# A nanobody against 3-hydroxyisobutyrate dehydrogenase

The binder covers a largely hydrophobic patch of β-strands, along with neighboring helices and loops that carry polar and acidic side chains. This surface belongs to 3-hydroxyisobutyrate dehydrogenase from Enterobacteriaceae, an oxidoreductase with an NAD(P)-binding Rossmann fold.

Target sequence: MATIAFLGLGQMGSPMANNLLQKGHSLQVFDVNTQAVDALVTQGATAAQTPAEAAASAEFIITMLPNGDIVRQVLLGEKGVCETVSSDALVIDMSDYSSLTDRCINTGITRKGINMMDAPWAERQ

Starting nanobody: EVQLVESGGGLVQPGGSLTLSCAASGSIEGFRMLAWYRQAPGKKRELVAGILLPELRIYMDSVKGRFTISRDNAKNSVYLQMNSLRAEDTAVYYCAAFRSKRGGASYWGQGTLVTVSS

The predicted pose of the binder on its target:
């Protein structure tokens, strides 16, 4: 059992979050789409009002977002993950976006000393 | 530097099972995520299953309940047990390994073909 922040509840994110919840993990979920959040809450997730709230006390922070600009804002922006994330936590970005955006995010994460990796759900070759 | 080599692919009938193996040339304990991806003809390579170490397992929705990812650290190996196979599971399957640093190298095998056809 792990405490997981799951940010991004779109077509790929919602089923993945639900699978983790059904495996008995504690999920703290965030999306601007309140219907998607409410669906996970009905299944036992905890709603967060900000990415920072979702990341608080989480062991894993998973982002599943439409593009790198949104990932940057969710992680490094106001009320973002980086305001509350533990130095022991791991941020896993599973979003599908360009490598140029990756370098910008990597620079910001390195400056804050946060453990992050990317493992995109889909990868173009 | 680690090399990954997949095996176990082949032709199987719908409803059948296969076990894919991924042998690493060195220790897999230094990776933060071990995964299987697949690429069907004309499609993007997509995540099928992953292990976020130590024990968080994730699966794409279409394979949950049918596929199981596992590892054996002593053998430096990662496995994908595939049950109740469907034609849509036809793809080249790739083993992948990721370290905890963003922008760090990811390691990929050459792939093993799985064909599900009657």
């Amino acid at each position: 059992m792990a405490t997981i922040a799951f940010l991004g509840l779109g077509q790929m994110g919602s089923p993945m979050a639900n699978n983790l919840l059904q495996k008995g993990h504690s999920l703290q979920v965030f999306d601007v789409n309140t219907q998607a959040v409410d669906a996970l809450v009905t299944q036992g997730a905890t709603a967060a009002q900000t990415p920072a709230e979702a990341a608080a006390s989480a062991e894993f922070i998973i982002t599943m977002l439409p593009n790198g600009d949104i990932v940057r804002q969710v992680l490094l922006g106001e009320k973002g993950v980086c305001e509350t994330v533990s130095s022991d936590a791991l941020v896993i970005d599973m979003s599908d976006y360009s490598s140029l955006t990756d370098r910008c995010i990597n620079t910001g994460i390195t400056r804050k000393g946060i453990n992050m990796m990317d493992a995109p759900w889909a990868e173009r070759q | 530097e680690v090399q990954l080599v997949e095996s176990g692919g082949g032709l199987v009938q719908p409803g059948g099972s296969l076990t894919l193996s991924c042998a690493a040339s060195g220790s897999i304990e230094g990776f933060r995520m071990l995964a299987w991806y697949r690429q069907a003809p004309g499609k993007k390579r997509e995540l099928v299953a992953g292990i976020l170490l130590p024990e968080l397992r994730i699966y794409m929705d279409s394979v949950k309940g049918r596929f199981t990812i596992s590892r054996d650290n002593a053998k430096n190996s990662v496995y994908l047990q595939m049950n109740s196979l469907r034609a849509e599971d036809t793809a080249v399957y790739y083993c992948a390994a990721f370290r905890s640093k963003r922008g760090g190298a990811s390691y990929w095998g050459q792939g093993t073909l799985v064909t599900v056809s009657s």

Numbering runs sequentially along each chain and follows no antibody scheme. Every structure and binding effect described here is computed, not measured.

In the starting model, the binder's CDR2 lies against target I4, H25, F60, I92 and M94. CDR1 meets target L90, M117 and A119, while CDR3 reaches from target M117 to the acidic D102 and D118. Binder framework residues form hydrogen bonds with the target loop from P120 to E123. Each variant is made from the running best, initially this design, and compared with it.

## CDR2 and the hydrophobic strands

For I58E, the direction of predicted binding is steeply downward. Binder I58 rests against target M94, whereas the glutamate variant cannot be placed on the target with confidence. Partly burying a charge beside a methionine is probably costly.

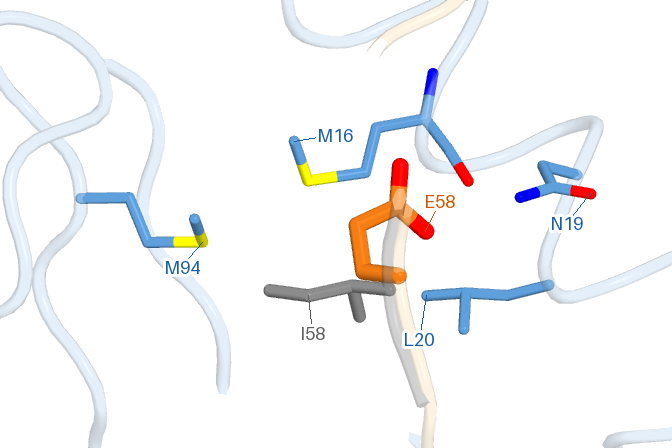
I58E laid onto the earlier pose, with the old side chain gray, the new one orange, and target M16, N19, L20 and M94 blue. Here and below, any dashes link polar atoms that lie close in one sampled model; a bond that most other predictions lack is treated as absent in the text.

In the L56Y variant, the binder's predicted hold on the target is much weaker. Binder L56 sits among target I4, H25 and F60, and with tyrosine no reliable binding mode emerges. The site may lack room for a ring tipped with a hydroxyl.

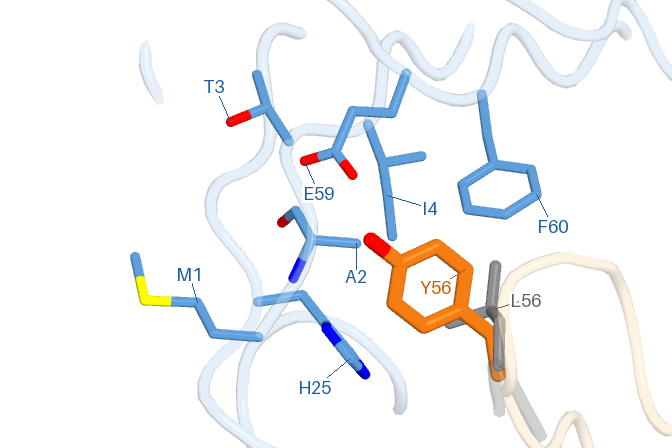
L56Y laid onto the earlier pose, near target A2, I4, H25 and F60.

## CDR1 and CDR3 around target L90 and M117

Under S100M, computed affinity goes down. Binder S100, in CDR3, only grazes target L90, N115, M116 and M117. Methionine could in principle reach further, but the variant's placement is uncertain, so contacts do not explain the loss.

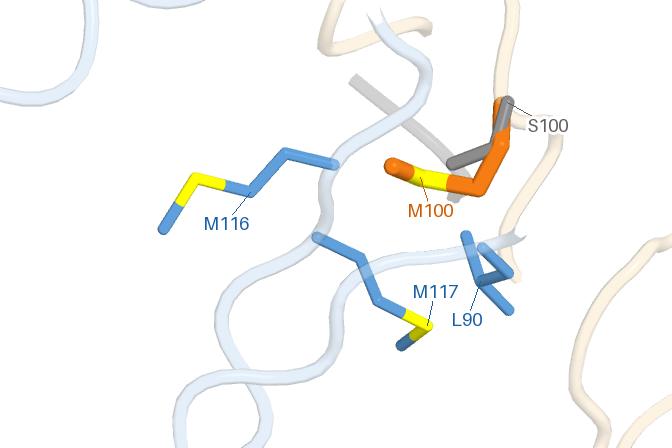
S100M beside target L90, M116 and M117.

The binder with R32K and S100G is a weaker predicted hit than the running best. Binder R32, in CDR1, lies against target L90, which S100 also brushes, and the double mutant has no dependable pose. Lysine lacks arginine's flat guanidinium group and glycine may loosen CDR3, but their effects cannot be separated here.

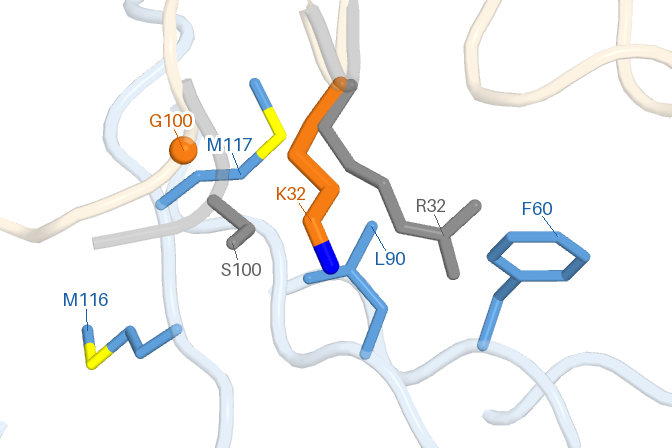
R32K and S100G with target F60, L90, M116 and M117.

What is modeled next is F98N, and it appears to impair binding severely. The ring of binder F98, in CDR3, presses on target M117, while the asparagine variant finds no convincing position. Aromatic rings pair well with methionine, and a small polar amide is probably a poor substitute.

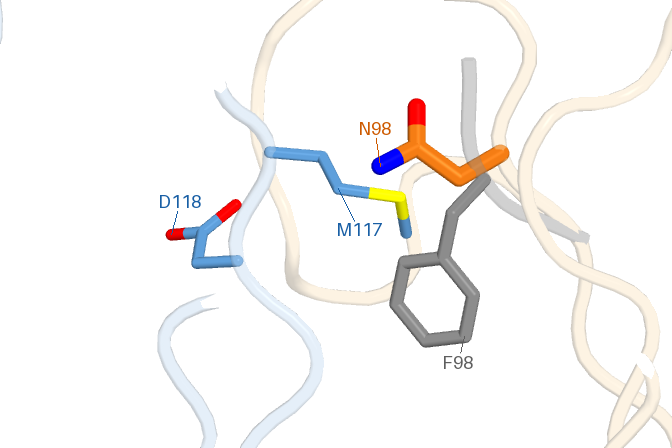
F98N laid onto the earlier pose, beside target M117 and D118.

For R32V, predicted binding moves sharply downward. Arginine's contact with target L90 gives way to an unresolved interface. Valine is hydrophobic but may be too short to replace arginine's long stem.

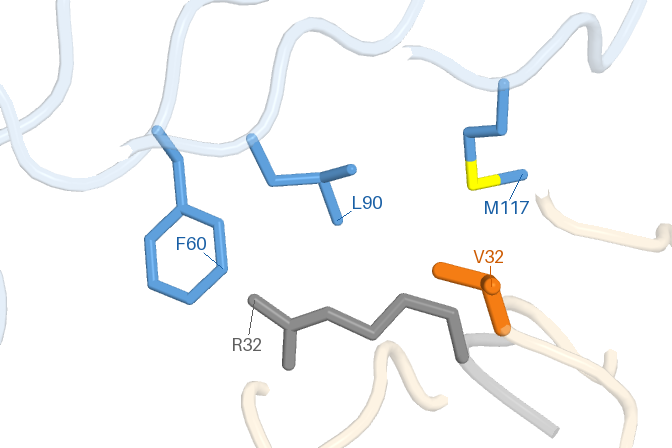
R32V with target F60, L90 and M117.

In the R32W variant, the modeled hold on the target is far weaker. Tryptophan offers ample surface to replace arginine against target L90, yet no trustworthy complex results. Size alone seems insufficient, and the rigid ring may fit poorly.

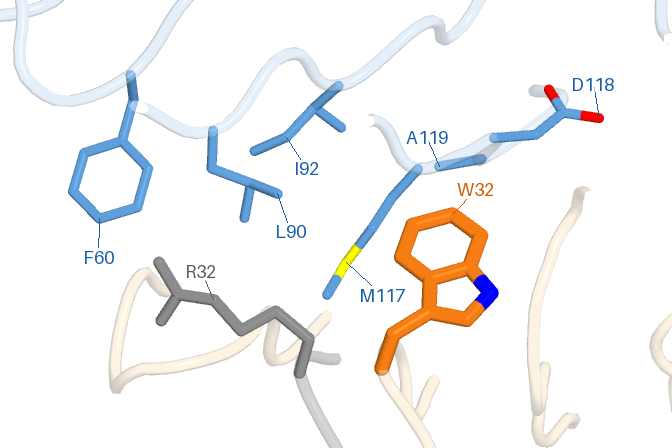
R32W with target F60, L90, I92 and M117.

Under R32I, expected affinity drops steeply. The binder again lacks a well-defined pose once arginine no longer meets target L90. Isoleucine would ordinarily suit a leucine neighbor, which suggests that binder R32 supplies more than hydrophobic contact.

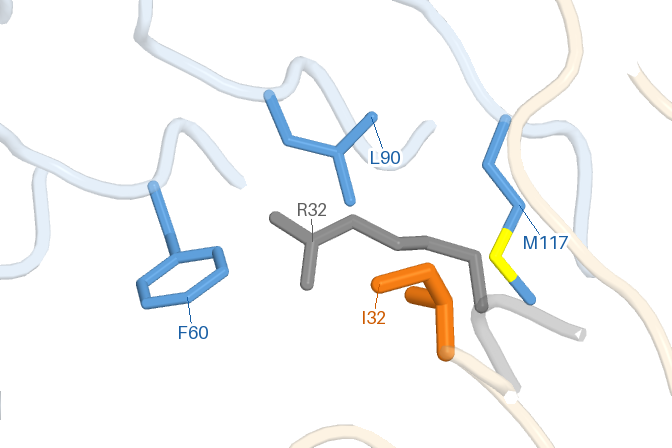
R32I with target F60, L90 and M117.

## CDR2 near the target's N-terminus

The binder with L56I and R57T is a stronger predicted hit than the running best. Binder I56 keeps the contacts with target I4 and F60 and trades H25 for A2. Binder R57 only skims target L20, while T57 lightly touches N19, L20 and K23 on that helix. Elsewhere, binder R102 loses contact with target I105.

Isoleucine may fit the strands more snugly, and threonine removes a positive charge near target K23, but neither mutation is tested alone. Both carry forward into the new running best.

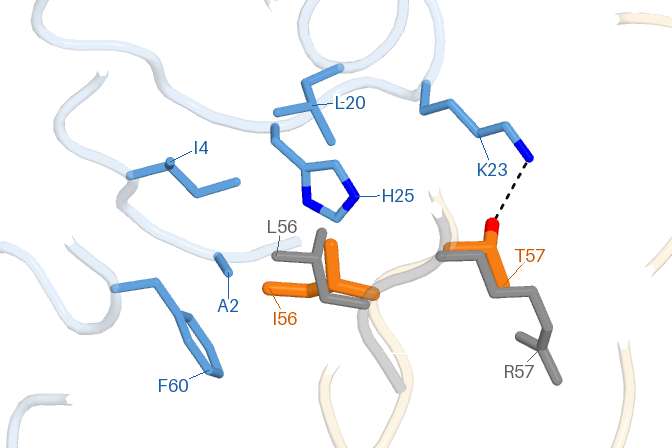
L56I and R57T with target A2, I4, L20, K23, H25 and F60.

## CDR3 and CDR1 along the target's M116–D118 strand

Modeling K101R suggests that it impairs binding. Binder K101, in CDR3, scarcely reaches target M116. R101 lies against M116 and pairs with its backbone, hydrogen-bonds to target Y97, and forms salt bridges with target D102 and D118.

It also comes close to the positive charge of target R124. That repulsion, or competition for acids that binder R102 engages in the starting model, may outweigh the added contacts. The running best is unchanged.

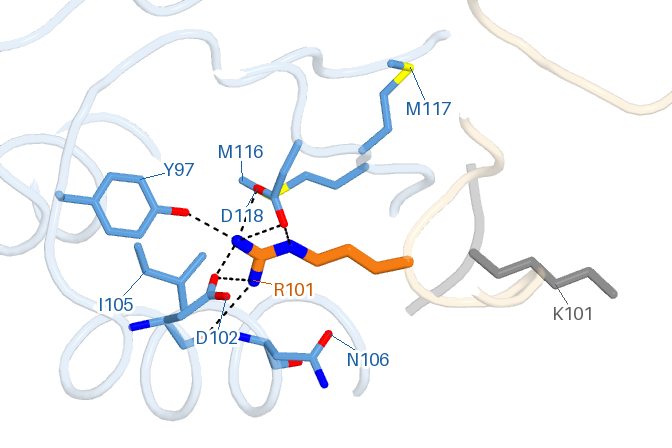
K101R with target Y97, D102, M116 and D118.

For L53V with S100R, the predicted direction is strongly downward. Binder L53, in CDR2, has only a glancing contact with target F60, as S100 does around target N115, and the variant cannot be reliably positioned. Such light contacts do not explain the loss or show which mutation causes it.

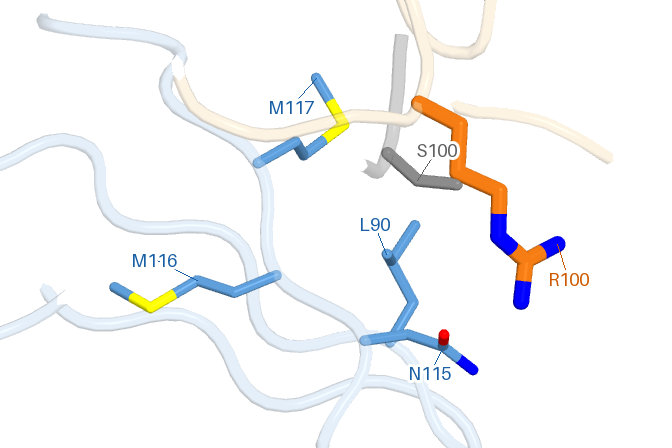
S100R with target L90, N115, M116 and M117.

In the variant with R32K alone, the computed hold is much weaker. Binder K32 rests on target L90 just as arginine does and keeps the charge, so the contacts leave this result unexplained. The guanidinium group may matter through its shape or by supporting the binder's own loops.

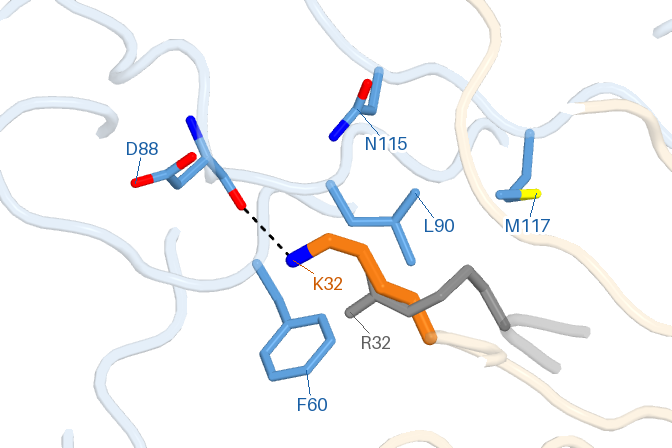
R32K with target F60, D88, L90, N115 and M117.

Under R32L and K101V together, predicted affinity falls a long way. Before the change, binder R32 meets target L90 and K101 grazes target M116; afterward, the arrangement is too uncertain to read. The loss is consistent with the other replacements of R32, although K101V may contribute.

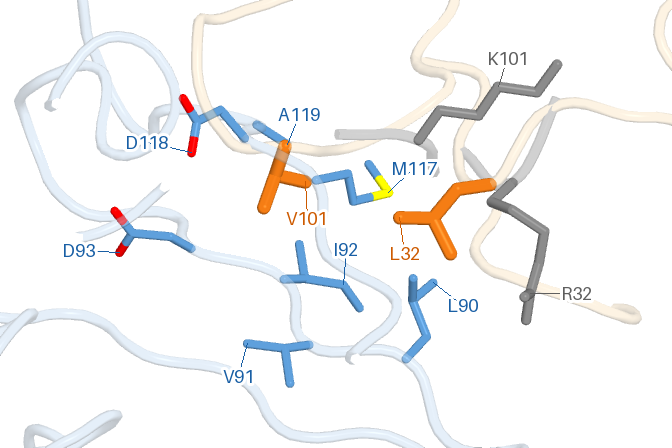
R32L and K101V laid onto the earlier pose, near target L90, I92, M117 and D118.

The binder with S100L is predicted to be a stronger hit than the running best, and replaces it. Where serine makes only marginal contacts, binder L100 settles against target N115. Neighboring binder K101 gains close contact with target M116 and D118, including a salt bridge to D118.

Leucine may help seat CDR3 along the strand. Since methionine at this position lowers predicted binding in the starting design, the benefit probably depends on leucine's shape or on the surrounding sequence, beyond simple hydrophobicity.

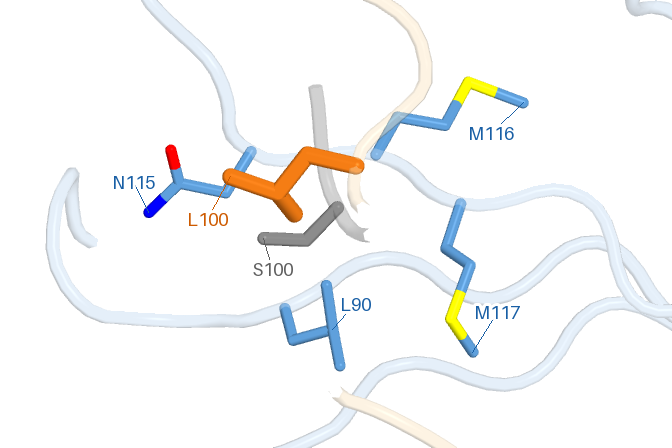
S100L with target L90, N115, M116 and M117.

## CDR3 between target N106 and N115

The mutation modeled here is R102E, and it appears to impair binding greatly. In the running best, binder R102 now sits differently than at the start, hydrogen-bonding to target N115 and the backbone of I114. E102 loses these bonds and merely brushes target T110. A likely reason is that glutamate cannot donate hydrogen bonds as arginine does, and it also brings negative charge toward an acidic region. R102 stays.

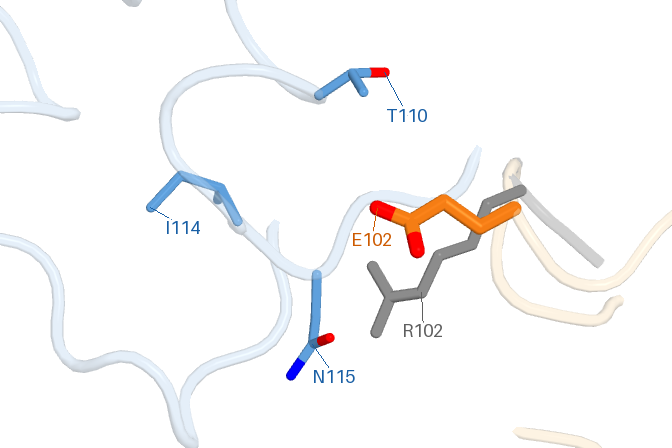
R102E with target T110, I114 and N115.

For K101R, now alongside S100L, the direction of predicted binding is upward. Binder K101 touches target N106, M116, M117 and D118, with a backbone hydrogen bond to M116 and a salt bridge to D118. R101 keeps both bonds and gives up the M117 contact. It adds hydrogen bonds to target N106 and to the side chain and backbone of target S99, and leans on the target's own L100.

Unlike in the earlier K101R variant, the arginine makes no close approach to target R124. The reversal suggests that S100L positions the loop so that the guanidinium group finds more suitable partners. The mutation is kept.

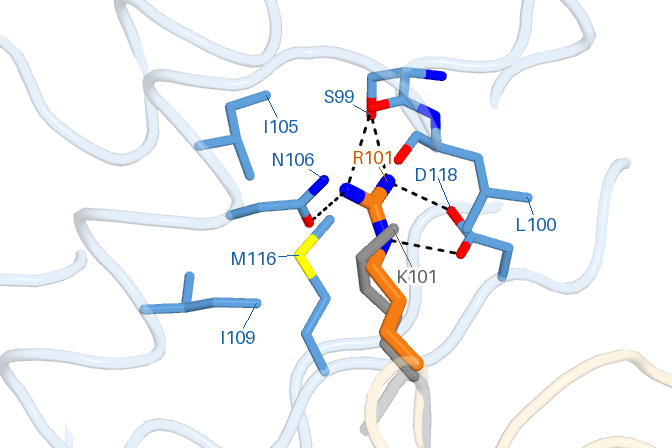
K101R with target S99, L100, N106, M116 and D118.

## The whole interface

The best design overall carries L56I, R57T, S100L and K101R. It is predicted to bind far better than the start, and its interface is modeled with confidence.

Final sequence: EVQLVESGGGLVQPGGSLTLSCAASGSIEGFRMLAWYRQAPGKKRELVAGILLPEITIYMDSVKGRFTISRDNAKNSVYLQMNSLRAEDTAVYYCAAFRLRRGGASYWGQGTLVTVSS

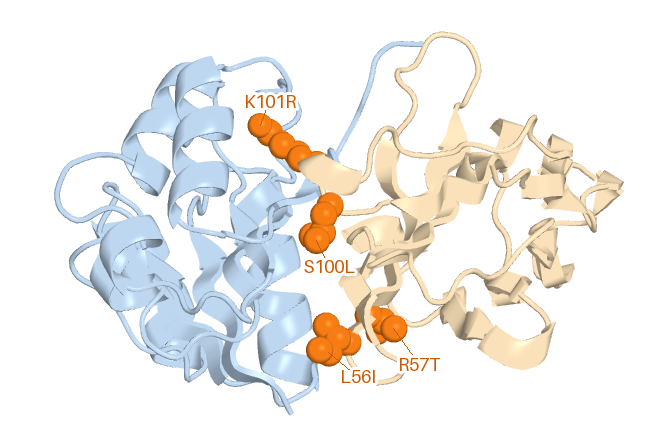
The final complex, with the target pale blue, the binder pale orange, and side chains that differ from the start as orange spheres.

The predictions favor hydrophobic side chains over the target's strands. Binder M33 and F98 cover target M117 and A119, binder L52 meets target F60 and I92, and binder I56 meets target A2 and F60. At the adjacent helix, binder I58 now rests on target M16, and binder T57, favored together with I56, hydrogen-bonds to target K23. Binder Y37, R45 and L47 hold the backbone of the target's P120–E123 loop, though no variant tests them.

In CDR3, the predictions favor leucine at 100 against target N115 and, with that leucine present, arginine at 101 reaching target S99, N106 and D118. They also favor arginine at binder 102, for hydrogen bonds to target I114 and N115, and at binder 32 beside target L90, where even lysine is a poor substitute.

They argue against glutamate at binder 58 or 102, tyrosine at 56, a small polar residue like asparagine at 98, methionine at 100, and every tested replacement of R32. Extra salt bridges alone do not ensure better predicted binding, and a long charged side chain is best judged together with the neighbors that position it.